A tryptophan set between a pair of histidines on the same helix was the most distinctive residue of the site studied on the Deinococcus type II toxin-antitoxin system VapC family toxin. Around it lay a mostly helical surface on which leucines mixed with polar and charged side chains. Variants of a 63-residue minibinder were compared at this site. All structures and changes in binding were computational predictions, and none was measured in the laboratory.

The target sequence was: MKFLVDTNVISEMSKPQPEPSVARWLASTPLQDVALSVITLGELKRGILAAPNEQRRNKLQHWYDHTFLRLFEGRVLDLTPAVMDEWAWRYQAARTAGNTPASMDSLIAATAAAHGLTVVTRNESDFAPMQVNVLNLWKEK

The starting binder sequence was: MSPLEKALAILEEGLKSNAGMFKAFDVYMDVSIEKEEKEFSEEDERLYEEAEKKVDEFIEKNK

The two are predicted to dock like this:
């Protein structure tokens, strides 16, 4: 495992015409190198529940249950004591530096740090306070 | 070609790459929901089982 992808990457690939740089990266990256945080699963599930159309919600739920979770089985990373220890050190250091991190993103960053992974995201500034490796495939913000 | 034969062809093309898998899964979900909503003929059941097998093989290969 090398990469921890956030919801941005998953959402992008679900579009009819995904950003070419994201599609190329996924095509060239072994899926065994790609992990998810339990936080990203929660964000995906919440997004499914928020879908305004019942038919779309049902389709997204089937996709989540029957393909997505199966594909990433064994590569969904929990908020373990080791992750939370990493979080505490990095969060407090960021606060001391005057850069209070976003709550959910700080936990994703700590997960990546504890496992030696690079965060793949569109929103690299959200992870900057936690001092973790970030890859922004969109090139522009 | 029947609608299911067309869907299977799109699914097979998508499963050739990680980038294409999202399209393949999208098509697979359309077919899976349709199967829950109506009776499939014996031919359509066989096509659905083929689609399911290809999706399962892709997932196993990429675990």
């Amino acid at each position: 495992m090398k990469f921890l992808v956030d919801t941005n990457v998953i959402s992008e690939m679900s579009k009819p015409q995904p950003e070419p740089s994201v599609a190329r990266w996924l095509a060239s990256t072994p899926l065994q190198d790609v992990a998810l945080s339990v936080i990203t699963l929660g964000e995906l599930k919440r997004g499914i529940l928020a879908a305004p159309n019942e038919q779309r919600r049902n389709k997204l739920q089937h996709w989540y249950d029957h393909t997505f979770l199966r594909l990433f089985e064994g590569r969904v990373l929990d908020l373990t004591p080791a992750v939370m220890d990493e979080w505490a050190w990095r969060y407090q250091a960021a606060r001391t530096a005057g850069n209070t991190p976003a709550s959910m993103d700080s936990l994703i960053a700590a997960t990546a740090a504890a496992h030696g992974l690079t965060v793949v995201t569109r929103n690299e500034s959200d992870f900057a306070p936690m001092q973790v490796n970030v890859l922004n495939l969109w090139k522009e913000k | 070609m029947s609608p299911l034969e067309k869907a299977l062809a799109i699914l097979e093309e998508g499963l050739k790459s990680n980038a294409g898998m999202f399209k393949a899964f999208d098509v697979y979900m359309d077919v899976s929901i349709e199967k829950e909503e109506k009776e499939f003929s014996e031919e359509d059941e066989r096509l659905y089982e083929e689609a399911e097998k290809k999706v399962d093989e892709f997932i196993e290969k990429n675990k």

The binder's second helix formed most of the modelled interface, running from Leu26 and Leu31 of the target past Trp63 to Lys59 and His62. Its third helix met the target at Leu31, Gln32 and Arg70. Each step applied one or more swaps to the baseline, meaning the best design up to that point, and only variants that outranked the baseline were carried forward.

The first step, D56I, replaced a third-helix aspartate that formed a salt bridge with the target's Arg70. In the prediction, the mutant looked like a setback. Ile56 found no lasting partner, and the hydrogen bond from the binder's Glu36 to the target's His62 also disappeared. Removing the negative charge beside the arginine was the most direct explanation.

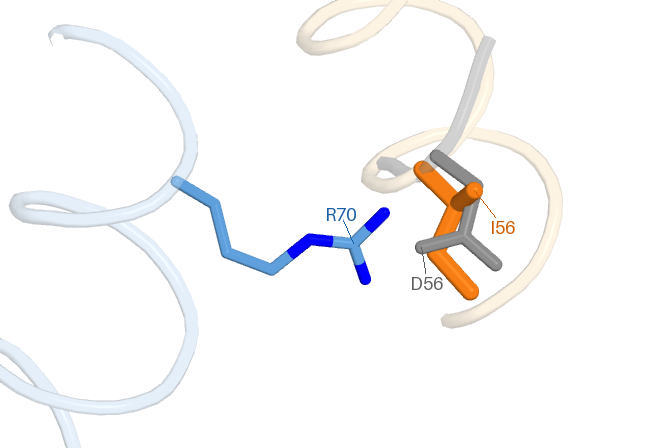
D56I beside target Arg70, with the old side chain in gray, the new one in orange and the target residue in blue. Each close-up shows one of several predicted models, with close polar atoms joined by dashes; a bond that most other predictions lack is treated as absent in the text.

N62S shortened a third-helix asparagine that rested against the target's Leu31. Introduced into the binder, it severely compromised the predicted affinity. Ser62 still reached Leu31 and added a backbone hydrogen bond to the target's Gln32, while the binder's Phe25 parted from target Trp63. These modest shifts did not readily explain so large a loss.

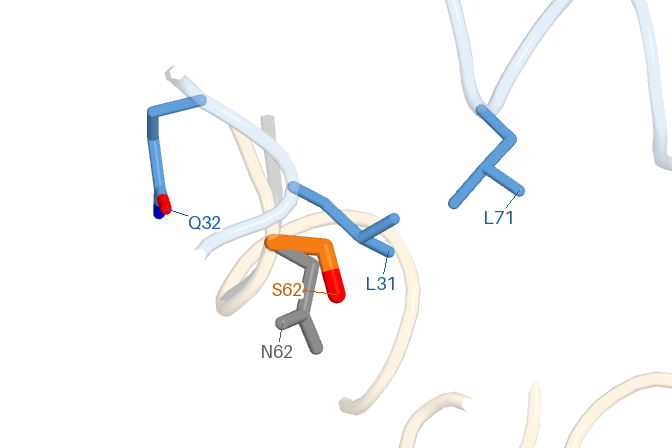
N62S with target Leu31, Gln32 and Leu71.

M21Y put an aromatic ring on the second helix, where methionine had nestled against the target's Leu31 and Leu71. The swap was predicted to make binding far worse. The binder could no longer be placed reliably, so its contacts were unknown. A rigid tyrosine may have fitted poorly in a space that suited a flexible methionine.

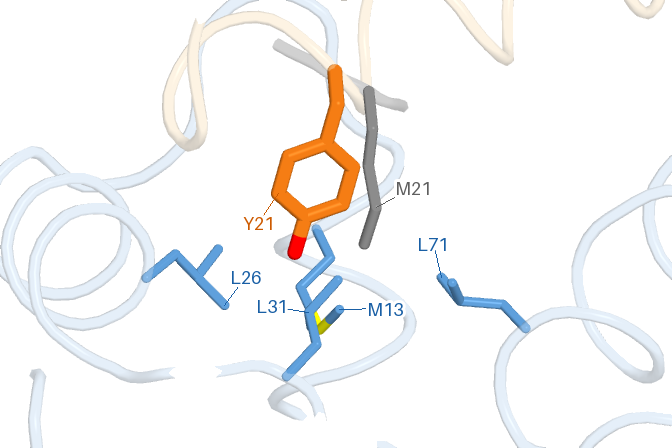
M21Y among target Met13, Leu26, Leu31 and Leu71.

Further along that helix, I33V trimmed an isoleucine that touched the target's Lys59 and His62. The computed outlook for binding was negative. Val33 kept Lys59 but lost His62, suggesting that a side chain shorter by one carbon could not span both in this setting.

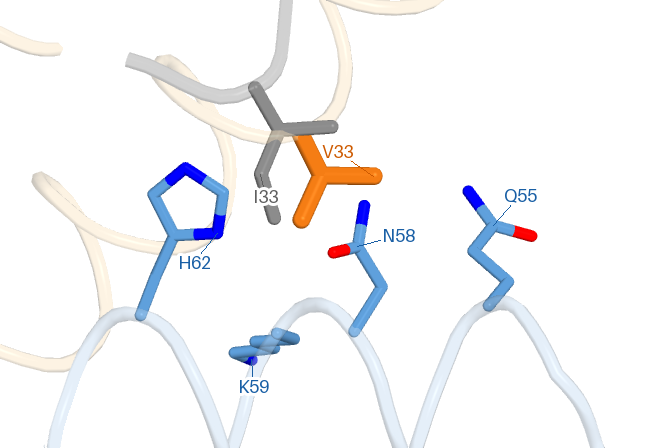
I33V near target Gln55, Asn58, Lys59 and His62.

K63R altered the binder's terminal lysine, which only grazed the target's Gln32, Arg70, Leu71, Glu73 and Arg75. The K63R form was expected to grip the target about as tightly as the baseline, and it was not kept. Arg63 formed a salt bridge with Glu73, but an ion pair at a presumably mobile chain end may have been worth little.

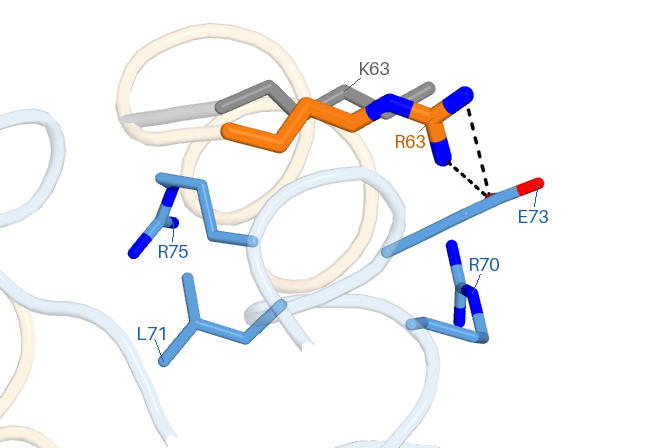
K63R with target Arg70, Leu71, Glu73 and Arg75.

N18Q lengthened a second-helix asparagine that hydrogen-bonded to the target backbone at Leu26 and Thr29 and lay against Leu26 and Leu31. As modelled, the mutant looked like a long step backward. Gln18 preserved the hydrogen bonds but lost its packing against Leu26, and the binder's Ala19, Phe25 and Asn62 also gave up contacts. Accommodating the longer amide probably displaced the helix.

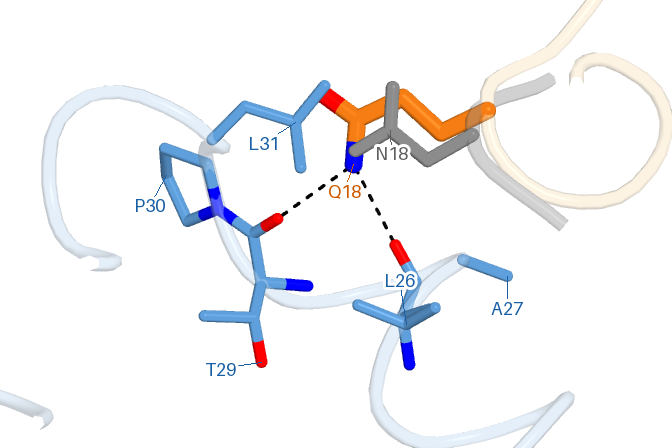
N18Q beside target Leu26, Ala27, Thr29, Pro30 and Leu31.

E52K reversed the charge of a third-helix residue that had no persistent contact with the target. With this swap in place, the predicted affinity improved, and the variant became the baseline. Lys52 did not engage the target either, so the contacts offered no explanation. An effect on the binder's own helices or on longer-range electrostatics was possible.

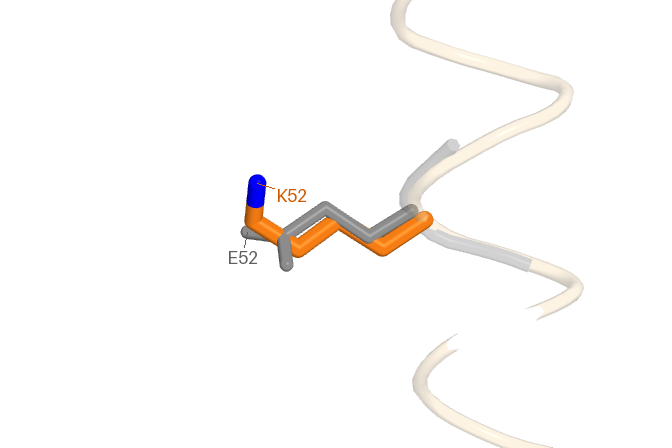
E52K, with no target residue near enough to be drawn.

The next step combined F25L with K63V. In the new baseline, the binder's Phe25 lay against the target's Trp63 and Thr67, and its Lys63 paired with target Glu73. Together the swaps were predicted to make binding much worse, and no dependable model of the complex emerged. Loss of the central aromatic ring was a plausible cause, but its effect could not be separated from that of losing the terminal lysine.

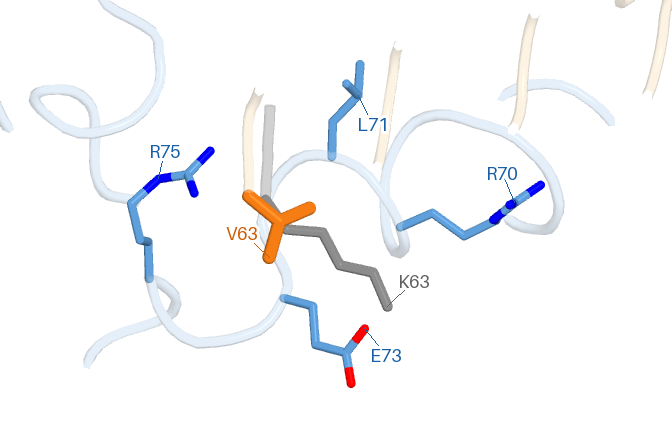
K63V with target Arg70, Leu71, Glu73 and Arg75.

M21Y was then applied to the Lys52 baseline, where the methionine again touched the target's Leu31 and Leu71. The predicted binding outlook was strongly negative. This time Tyr21 could be seen against both leucines, but the binder's Asn18 lost its hydrogen bond to target Leu26, and its Ala19 and Phe25 left target Ala23 and Trp63, respectively. The ring apparently fitted only at its neighbours' expense.

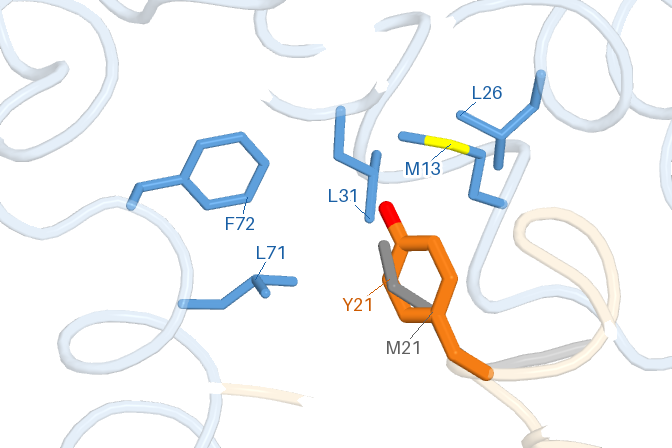
M21Y among target Met13, Leu26, Leu31, Leu71 and Phe72.

I59D placed a carboxylate on the third helix, where isoleucine had leaned on the target's Thr67 and Arg70. This form was computed to hold the target far less tightly, and its position on the target became uncertain. Despite the nearby positive charge, the position seemed to need a nonpolar group, which could cover the threonine methyl and the hydrocarbon stem of the arginine.

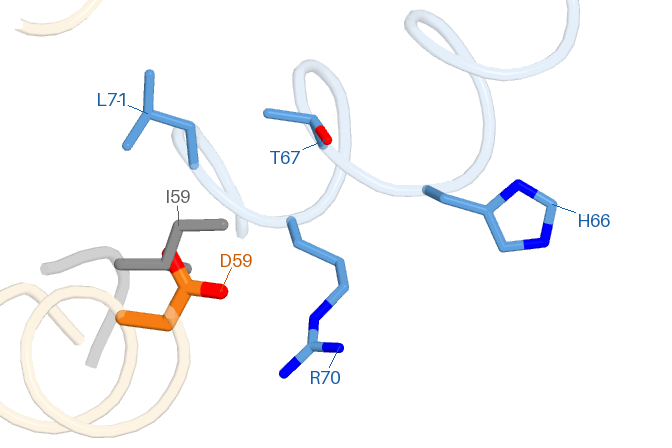
I59D near target His66, Thr67, Arg70 and Leu71.

L11I and S32L were made together, in the first and second helices, at positions that had no stable hold on the target. The double mutant looked like an improvement in the prediction, and both swaps entered the baseline. Ile11 remained out of contact, whereas Leu32 settled against the target's His62 and His66. The binder's Phe25 and Tyr28 meanwhile lost target Trp63 and Thr67, respectively. Covering the histidine rings may have helped, although neither swap was tested alone.

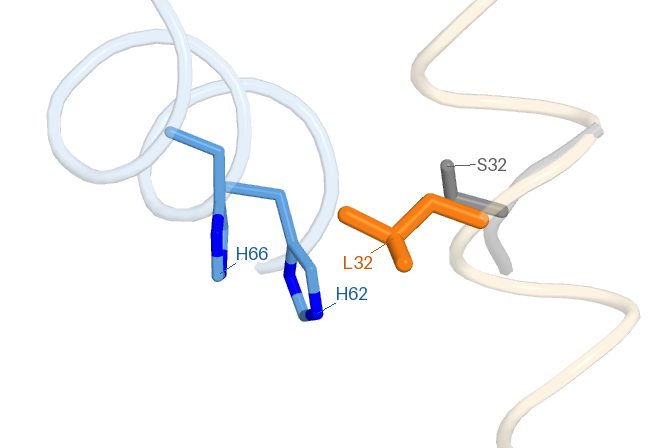
S32L beside target His62 and His66.

F25Q exchanged the binder's central phenylalanine, now resting only on the target's Thr67, for a polar amide. Once introduced, it sharply reduced the modelled affinity. Gln25 stayed against Thr67 and hydrogen-bonded to it, but the binder's Met21 came away from target Leu31 and Leu71, and its Phe22 from target Leu26. The ring had probably supported a wider hydrophobic cluster, for which a hydrogen bond was no substitute.

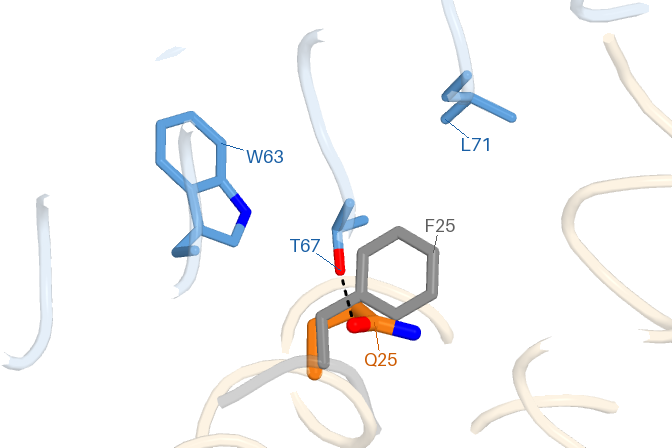
F25Q with target Trp63, Thr67 and Leu71.

I33V was next made with Leu32 as its neighbour, the isoleucine still touching the target's Lys59 and His62. The swap was predicted to make the design bind worse. Val33 merely brushed the target's Asn58 and Lys59, which again pointed to insufficient reach.

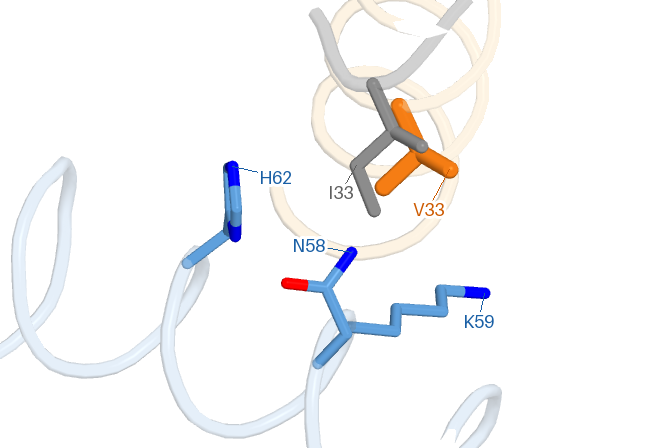
I33V near target Asn58, Lys59 and His62.

M29A removed most of a second-helix methionine that stretched across the target's Lys59, His62, Trp63 and His66. The computed binding outlook was positive, and the swap joined the baseline. Ala29 retained His62 and Trp63, while the binder's Phe22, Phe25 and Tyr28 gained target Ile10, Leu71 and Thr67, respectively. The methionine, for all its contacts, may have acted as a spacer that kept the helix from seating fully.

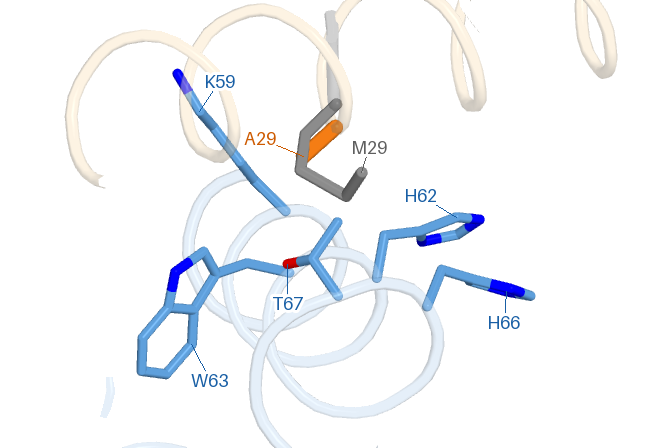
M29A among target Lys59, His62, Trp63, His66 and Thr67.

L32H replaced the binder leucine that covered the target's His62 and His66. The L32H form was predicted to grip less tightly. His32 touched both rings and added a hydrogen bond to His62, so no contact was lost. The cost of stripping water from a polar imidazole may have outweighed the new bond.

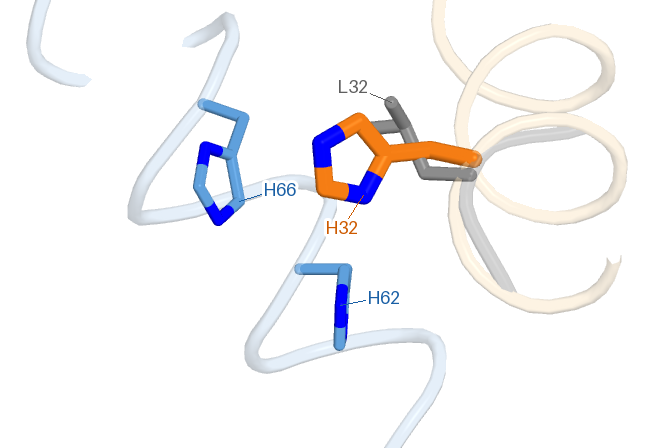
L32H beside target His62 and His66.

A19E and I33V were then paired on the second helix, where Ala19 touched the target's Ala23 and Ile33 its Lys59 and His62. In the prediction the pair looked like a wash, and the baseline stood. Glu19 lay against target Ala23 and Ala27, and Val33 kept both partners of the isoleucine, although the binder's Met21 lost target Leu31. This step alone could not distinguish two neutral swaps from two that cancelled.

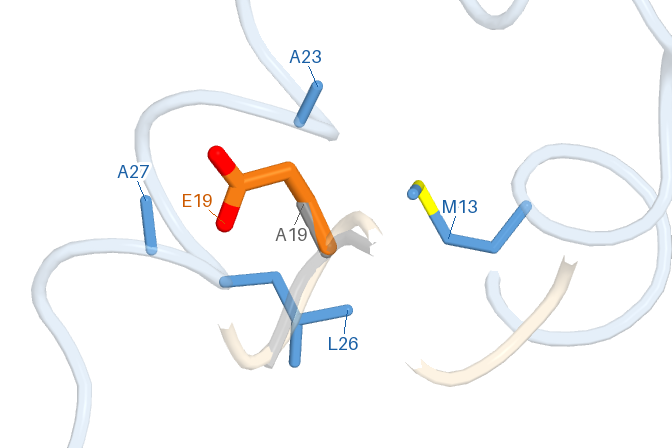
A19E with target Met13, Ala23, Leu26 and Ala27.

I33V was also made by itself in the Ala29 baseline, shortening the same side chain against the target's Lys59 and His62. The predicted affinity was essentially conserved, and isoleucine was retained. Val33 held both contacts, while the binder's Glu36 traded packing against His62 for a hydrogen bond to target Asn58. Alanine at position 29 had perhaps brought the helix close enough for valine to suffice. The result also implied that A19E had been roughly neutral.

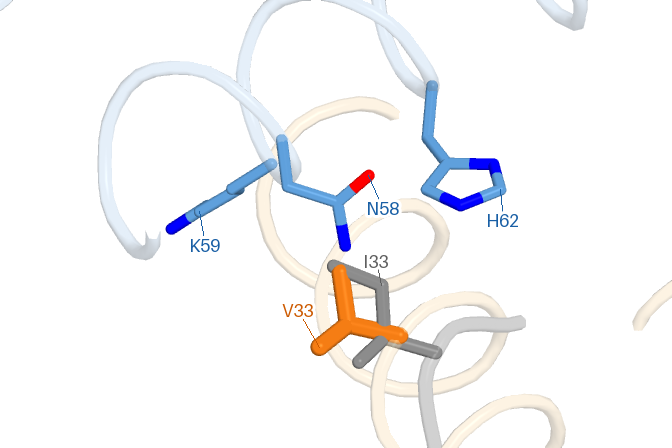
I33V beside target Asn58, Lys59 and His62.

The best design overall carried L11I, M29A, S32L and E52K. It ranked far above the starting binder in predicted binding, and its interface was modelled with confidence.

Its sequence was: MSPLEKALAIIEEGLKSNAGMFKAFDVYADVLIEKEEKEFSEEDERLYEEAKKKVDEFIEKNK

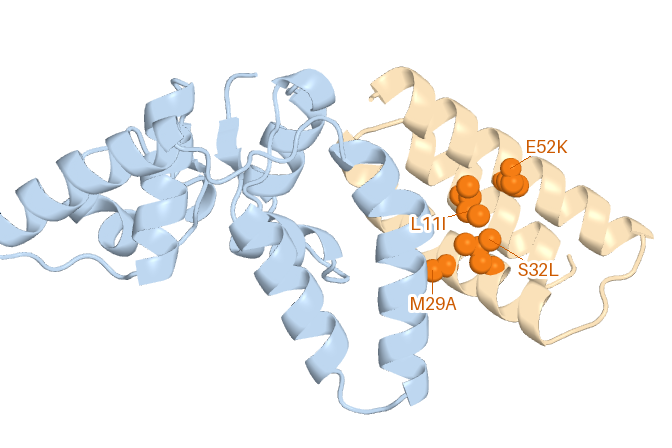
The final complex, with the target in pale blue, the binder in pale orange and the side chains that differ from the start as orange spheres.

Taken together, the predictions favored a second helix that presented a hydrophobic cluster of Met21, Phe22 and Phe25 to the target's Leu26, Leu31 and Leu71, with the short amide of Asn18 bonded to the adjacent target backbone. Opposite the target's Trp63 and its flanking histidines, they preferred a small alanine at binder position 29 and a nonpolar leucine at 32. Isoleucine was the safer choice at 33, since valine matched it only alongside Ala29. On the third helix they favored a hydrophobic Ile59 and an acidic Asp56 at the target's Arg70, Asn62 against target Leu31, and lysine over glutamate at the noncontacting position 52. The binder's Asp26 and Asp30 paired with target Lys59, but neither was varied.

The changes to avoid, by the same predictions, were extra length at binder position 18, a bulky ring at 21, polar replacements for the nonpolar side chains at 25, 32 and 59, loss of the acid at 56, and serine at 62. A new hydrogen bond or salt bridge did not by itself improve predicted binding, and the target appeared chiefly to reward nonpolar side chains sized to let the whole helix lie close.